# Residue changes in a nanobody against an acetyltransferase

Target acetyltransferase: MDIIHSEGKGFYIYDENKEILARLEYKKNDNVLTFDHTVVSDKLKGQGIAQKLLDEAVDYARKNNFKVHPVCSYVVKKFETGNYDDIKI

Starting nanobody, numbered sequentially along its chain: QVKLEESGGGLVQAGRSLRLSCAASEHLSDILTMGWFRQAPGKERESVAVIIIFDDSTSYADSVKGRFTISRDNAKKTLYLQMNSLKPEDTAVYYCAALEHGSGESYSWGQGTQVTVSS

Computed backbone of the complex, before any changes:
């Protein structure tokens, strides 16, 4: 199951019919990525997919020295753990 | 939210062709995927053809593969479905749908256009 990064838009998982199964989307302004949508299809729930998407998005932010403004509820809760304090704003 | 308006439906004899159009209110570059779906009376809506706007990759239902072609025209903000060799079982309301970047969690849907294929 491959995560596709569409630069400037988000991280996506597609099914065999080219329909979206999961996404983590962002908006970019200067060096800040606003993580504003995380959606996982019911078909994929219980498989840690939202965490996998977040891991890819965080890796992208860290490698490019971006800061992250968490907005969607999933990312907000994850960033409360303190594991992302290096990039959180 | 993108607004979608389908056209091109109608009554057609089996074996003949129709081309459906879907006019979008927004430039297609802000759309992640678009597609055509259909619903026959008393049945659930099914996917017919889908295109990923980023790379133009496509997928077709097995029942229409080789007969239907999805395409788009960015300048006209329009999605097309060319339907060849139509069969009575293709009779349905055809819906255009789009999923936008940064929108809510669901597709935007058109009102649909009726396609009726007589034997």
């Amino acid at each position: 199951m491959d995560i596709i990064h569409s630069e400037g838009k988000g991280f996506y998982i597609y099914d065999e019919n080219k329909e979206i199964l999961a996404r983590l989307e962002y908006k970019k302004n200067d060096n800040v990525l606003t993580f504003d949508h995380t959606v996982v299809s019911d078909k994929l729930k219980g498989q840690g997919i939202a965490q996998k998407l977040l891991d890819e998005a965080v890796d992208y932010a860290r490698k490019n020295n971006f800061k992250v403004h968490p907005v969607c509820s999933y990312v907000v809760k994850k960033f409360e753990t303190g594991n992302y304090d290096d990039i959180k704003i | 939210q993108v607004k979608l308006e389908e056209s091109g439906g109608g009554l057609v004899q089996a074996g003949r062709s129709l081309r459906l159009s879907c006019a979008a209110s927004e430039h297609l570059s802000d759309i992640l995927t678009m597609g055509w779906f259909r619903q026959a009376p008393g049945k659930e809506r099914e996917s017919v053809a889908v295109i990923i706007i980023f790379d133009d990759s496509t997928s077709y239902a097995d029942s229409v593969k080789g007969r239907f072609t999805i395409s788009r025209d960015n300048a006209k903000k329009t999605l097309y479905l060319q339907m060849n060799s139509l069969k009575p079982e293709d009779t349905a309301v055809y819906y255009c749908a789009a999923l936008e970047h940064g929108s809510g969690e669901s597709y935007s849907w058109g009102q649909g256009t009726q396609v009726t294929v007589s034997s």

All structures and effects on binding described here come from prediction, not experiment.

## Phenylalanine in place of Leu32

Leu32, in the binder's CDR1, rests against the target's Tyr12 and Ile20. With phenylalanine there, predicted binding is weaker. No reliable pose emerges, possibly because the ring is too bulky for this site, and leucine stays.

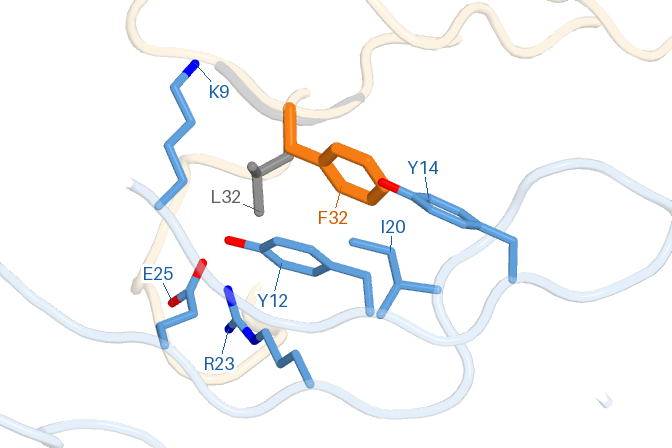
Phenylalanine (orange) in place of Leu32 (gray), overlaid on the earlier pose near target Lys9, Tyr12 and Ile20 (blue). The close-ups each come from a single predicted structure, whose polar contacts are dashed; only those that persist from model to model count as bonds in the text.

## Glutamine in place of Glu100

Glu100 in CDR3 only grazes target Arg23 and Glu25. Glutamine leaves predicted binding about the same and is not kept. It still brushes Arg23, and the lost charge seems to matter little.

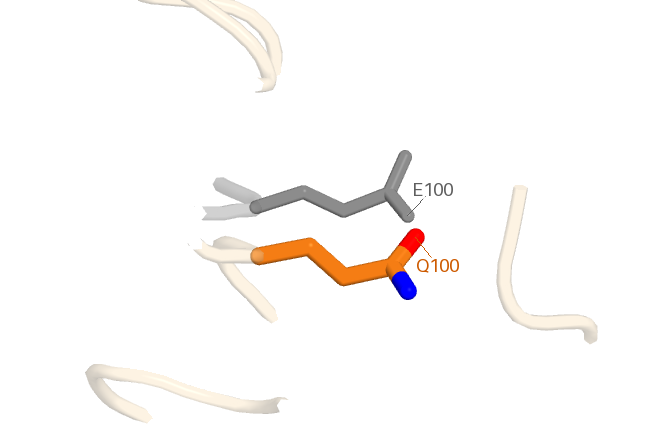
Glutamine in place of Glu100, with no target residue close enough to draw.

## Lysine in place of Ser29

Ser29 in CDR1 hydrogen-bonds through its backbone to target Lys9. The predicted effect of lysine is negative, so serine remains. The candidate cannot be placed confidently; a second positive charge near Lys9 may be unfavorable.

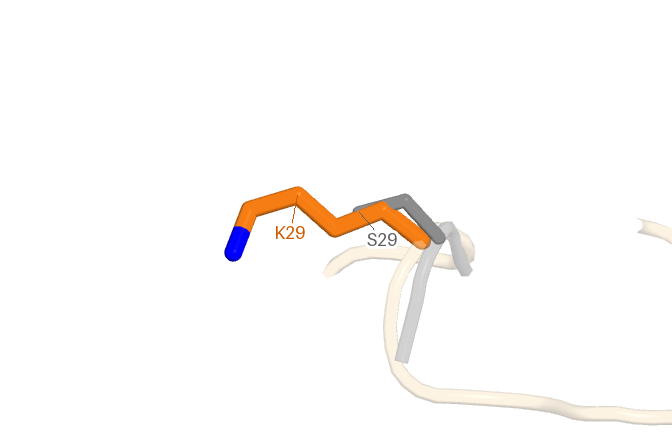
Lysine in place of Ser29, with no target residue within drawing range.

## Isoleucine in place of Leu32

This candidate swaps the binder's Leu32, which contacts target Tyr12 and Ile20, for its isomer. Predicted binding is stronger, making this the best design so far. Ile32 lies against target Lys9 and Tyr12, and framework Phe37 gains contact with target Glu19. Branching nearer the backbone probably fits this strand surface better.

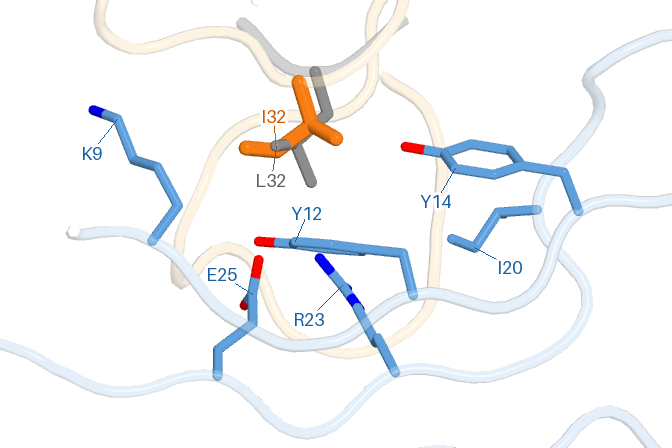
Isoleucine in place of Leu32, near target Lys9, Tyr12 and Ile20.

## Valine in place of Gly104

The backbone of Gly104 in CDR3 hydrogen-bonds to target Arg23. Valine has a roughly neutral predicted effect and is set aside. It skims target Arg23 and His37, while the backbone of binder Ser103 picks up a bond to Arg23, perhaps compensating.

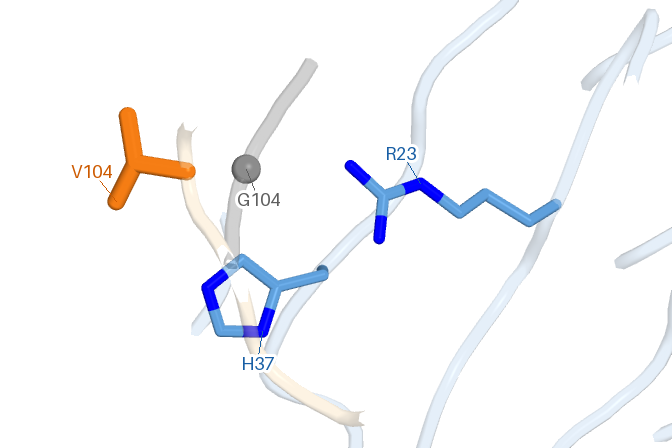
Valine in place of Gly104, beside target Arg23 and His37.

## Lysine in place of Tyr107

Tyr107 in CDR3 forms a hydrogen bond with the backbone of target Ile20. The lysine candidate is expected to be a much stronger binder and becomes the best design so far. Lys107 makes a salt bridge with target Glu19, and binder Phe54 gains contact with target Glu7. Pairing opposite charges at the Glu19 loop likely explains much of the gain.

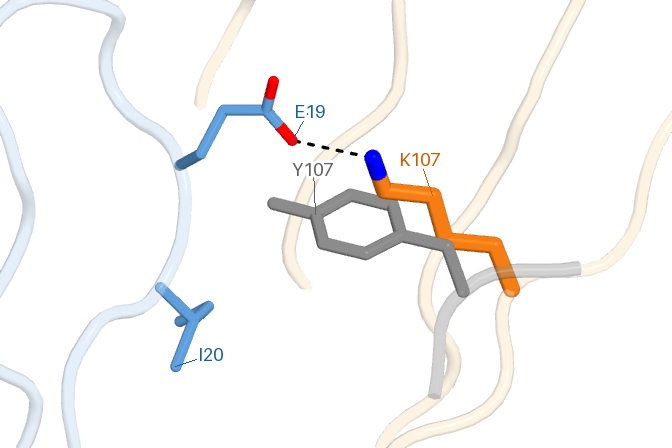
Lysine in place of Tyr107, with target Glu19 and Ile20.

## Asparagine in place of Asp30 and phenylalanine in place of Leu99

Asp30 in CDR1 forms a salt bridge with target Lys9, while Leu99 in CDR3 sits against target Ile20 and Arg23. Together the changes have a positive predicted effect, and both are carried forward. Asn30 hydrogen-bonds to Lys9 and Phe99 keeps leucine's partners, although binder Gly102 loses its backbone bond to target His37. The ring may cover its partners more fully, but neither change can be credited alone.

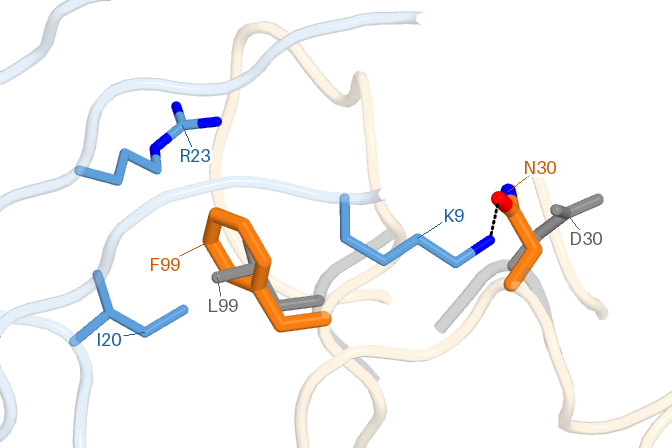
Asparagine in place of Asp30 and phenylalanine in place of Leu99, with target Lys9, Ile20 and Arg23.

## Tyrosine in place of Ser59

Ser59 in CDR2 bonds to the backbone of target Glu16 and touches Asn17 and Lys18. Predicted binding is essentially unchanged with tyrosine, so serine stays. Tyr59 contacts all three and hydrogen-bonds to Asn17. Binder Ile32 also reaches target Ile20, but binder Asn30 loses its bond to target Lys9, so gains and losses may cancel.

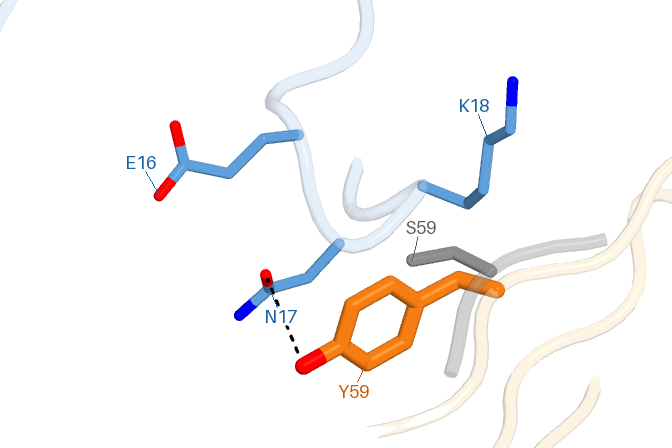
Tyrosine in place of Ser59, alongside target Glu16, Asn17 and Lys18.

## Asparagine in place of Lys107

The binder's Lys107 pairs with target Glu19. With asparagine, predicted binding is far weaker, and lysine is retained. The nanobody adopts a different pose, with Asn107 against target Asn83, suggesting that the salt bridge helps hold this design in position.

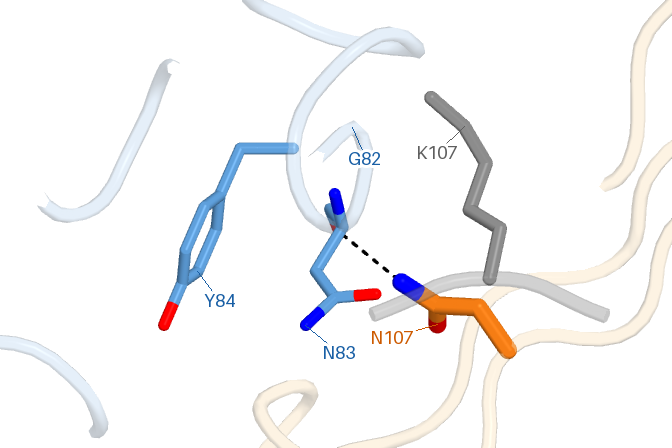
Asparagine in place of Lys107, with the earlier binder overlaid on the new pose near target Gly82, Asn83 and Tyr84.

## Asparagine in place of Ser57

Ser57 in CDR2 makes only glancing contact with target Lys18. Asparagine is expected to bind about equally well and is not adopted. It too hardly reaches Lys18, which may explain the result. Binder Ser59 shifts its bond from the backbone of target Glu16 to that of Asn17, and binder Asn30 loses its bond to target Lys9.

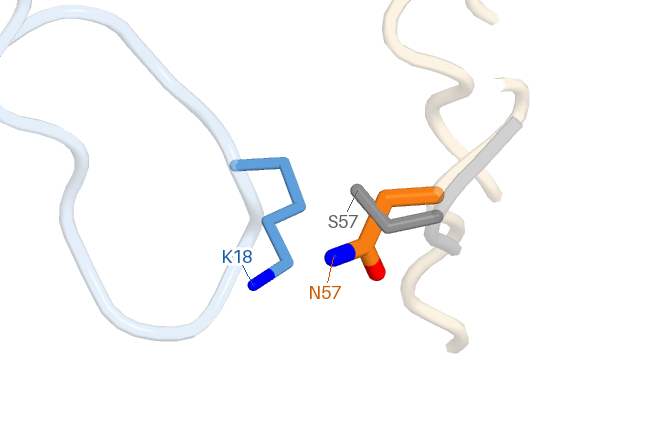
Asparagine in place of Ser57, near target Lys18.

## Aspartate in place of His101

His101 in CDR3 hydrogen-bonds to the backbones of target Lys9 and Tyr26 and nestles against Lys9 and Glu25. The predicted effect of aspartate is strongly negative, and histidine stays. No dependable pose is found. The shorter side chain probably cannot bridge the two strands, and Glu25 may repel its charge.

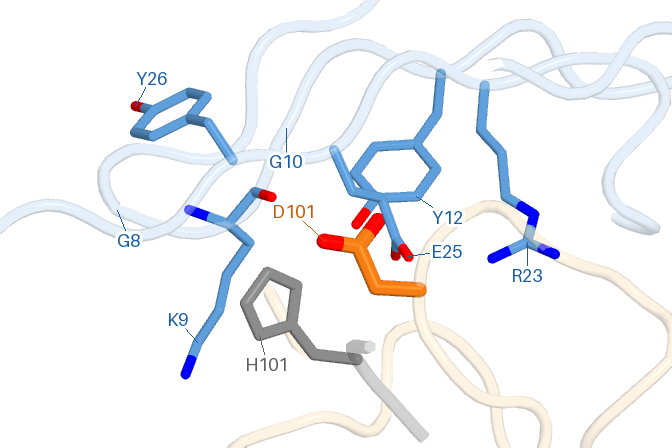
Aspartate in place of His101, overlaid on the earlier pose near target Lys9, Glu25 and Tyr26.

## Aspartate in place of Glu105

In the best design so far, Glu105 of CDR3 lightly touches target Arg23. Shortening it makes little difference to predicted binding, and the change is dropped. Asp105 appears equally peripheral, although binder Gly102 regains its backbone bond to target His37.

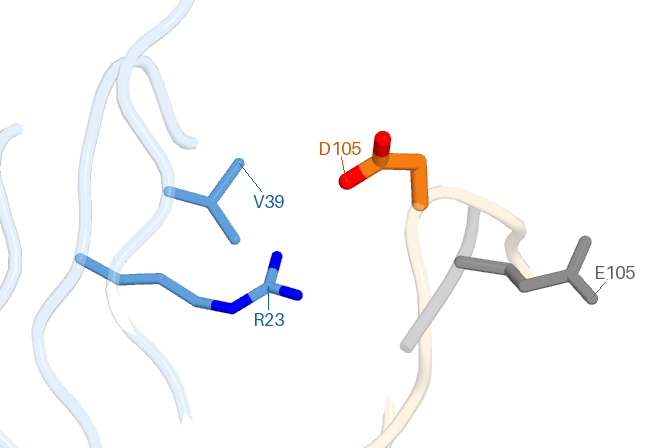
Aspartate in place of Glu105, with target Arg23 and Val39.

## Serine in place of Ile32 and threonine in place of Gly104

Binder Ile32 leans on target Lys9 and Tyr12, while binder Gly104 now only brushes target Arg23. This candidate is expected to be a much weaker binder, and neither change is kept. Its pose is uncertain. Losing the nonpolar contact at position 32 is a plausible cause, since valine is tolerated at 104, but the two effects are not separated.

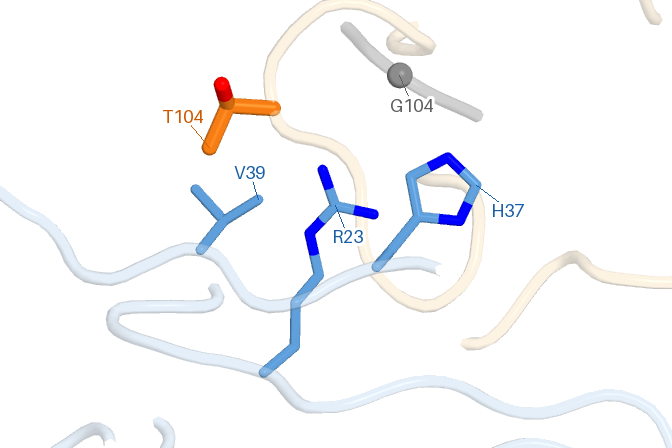
Threonine in place of Gly104, overlaid on the earlier pose near target Arg23, His37 and Val39.

## Leucine in place of Ile32

The starting leucine returns where the binder's Ile32 meets target Lys9 and Tyr12. Predicted binding is much weaker, so isoleucine remains. Leu32 contacts target Tyr12 and Ile20, while binder Asn30 loses its bond to Lys9 and binder Phe54 its contact with target Glu7. Side-chain shape here seems to influence how the surrounding loops sit.

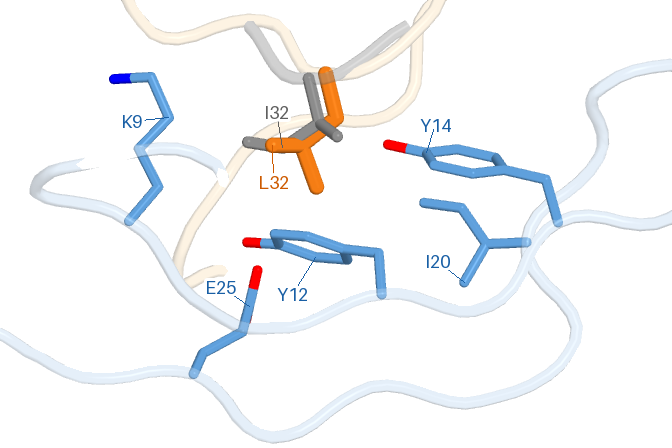
Leucine in place of Ile32, among target Lys9, Tyr12 and Ile20.

## Tryptophan in place of Ser57

The binder's Ser57 scarcely reaches target Lys18. Tryptophan has a large negative predicted effect and is discarded. There is no trustworthy pose whose contacts could explain this, though tolerance of serine and asparagine suggests a size limit.

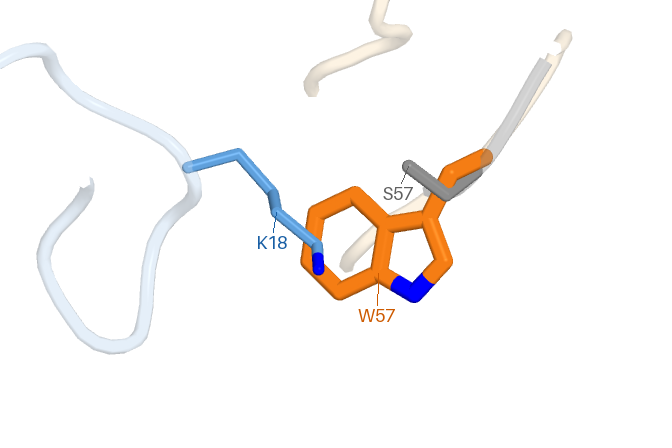
Tryptophan in place of Ser57, overlaid on the earlier pose beside target Lys18.

## Aspartate in place of Asn30 and leucine in place of Ile32

Binder Asn30 hydrogen-bonds to target Lys9, and binder Ile32 contacts target Lys9 and Tyr12. With both starting residues restored, predicted binding is far weaker, and the best design so far stands. Asp30 merely grazes Lys9, Leu32 meets target Tyr12 and Ile20, and binder Phe54 loses target Glu7. Leucine alone already causes a large predicted loss, so aspartate's share is unclear.

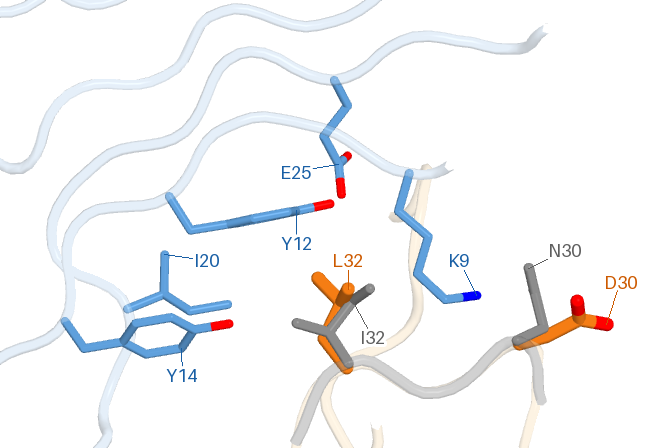
Aspartate in place of Asn30 and leucine in place of Ile32, near target Lys9, Tyr12 and Ile20.

## The resulting design and what the target favors

The best design overall carries Asn30, Ile32, Phe99 and Lys107. Its interface is modelled with confidence, and it is expected to be a far stronger binder than the starting nanobody.

Final sequence: QVKLEESGGGLVQAGRSLRLSCAASEHLSNIITMGWFRQAPGKERESVAVIIIFDDSTSYADSVKGRFTISRDNAKKTLYLQMNSLKPEDTAVYYCAAFEHGSGESKSWGQGTQVTVSS

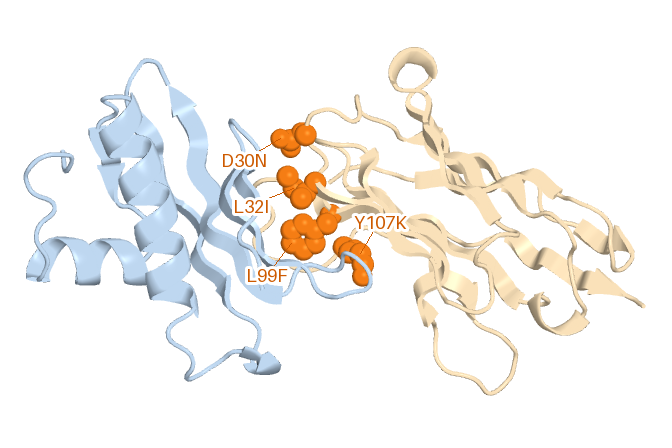
The final complex, with the target pale blue, the binder pale orange and side chains that differ from the start as orange spheres.

The predictions most clearly favor three binder features: a positive lysine at 107 to pair with target Glu19, a nonpolar, β-branched isoleucine at 32 against target Lys9 and Tyr12, and a histidine at 101 to bridge the backbones of target Lys9 and Tyr26. Asparagine at 30, bonding to Lys9, and phenylalanine at 99, covering target Ile20 and Arg23, are supported only as a pair.

Around these, the binder's nonpolar Phe37, Val50 and Ile52 and its polar Ser59 line the target stretch from Tyr14 to Glu19, while binder Phe54 meets target Ser6 and Glu7. The backbones of binder Ser29, Gly102 and Ser103 bond to target Lys9, Glu25 and Arg23, respectively.

The changes tried singly at binder positions 59, 100, 104 and 105 offer no predicted gain. The predictions argue against leucine or phenylalanine at 32, lysine at 29, tryptophan at 57, aspartate at 101 and giving up the positive charge at 107.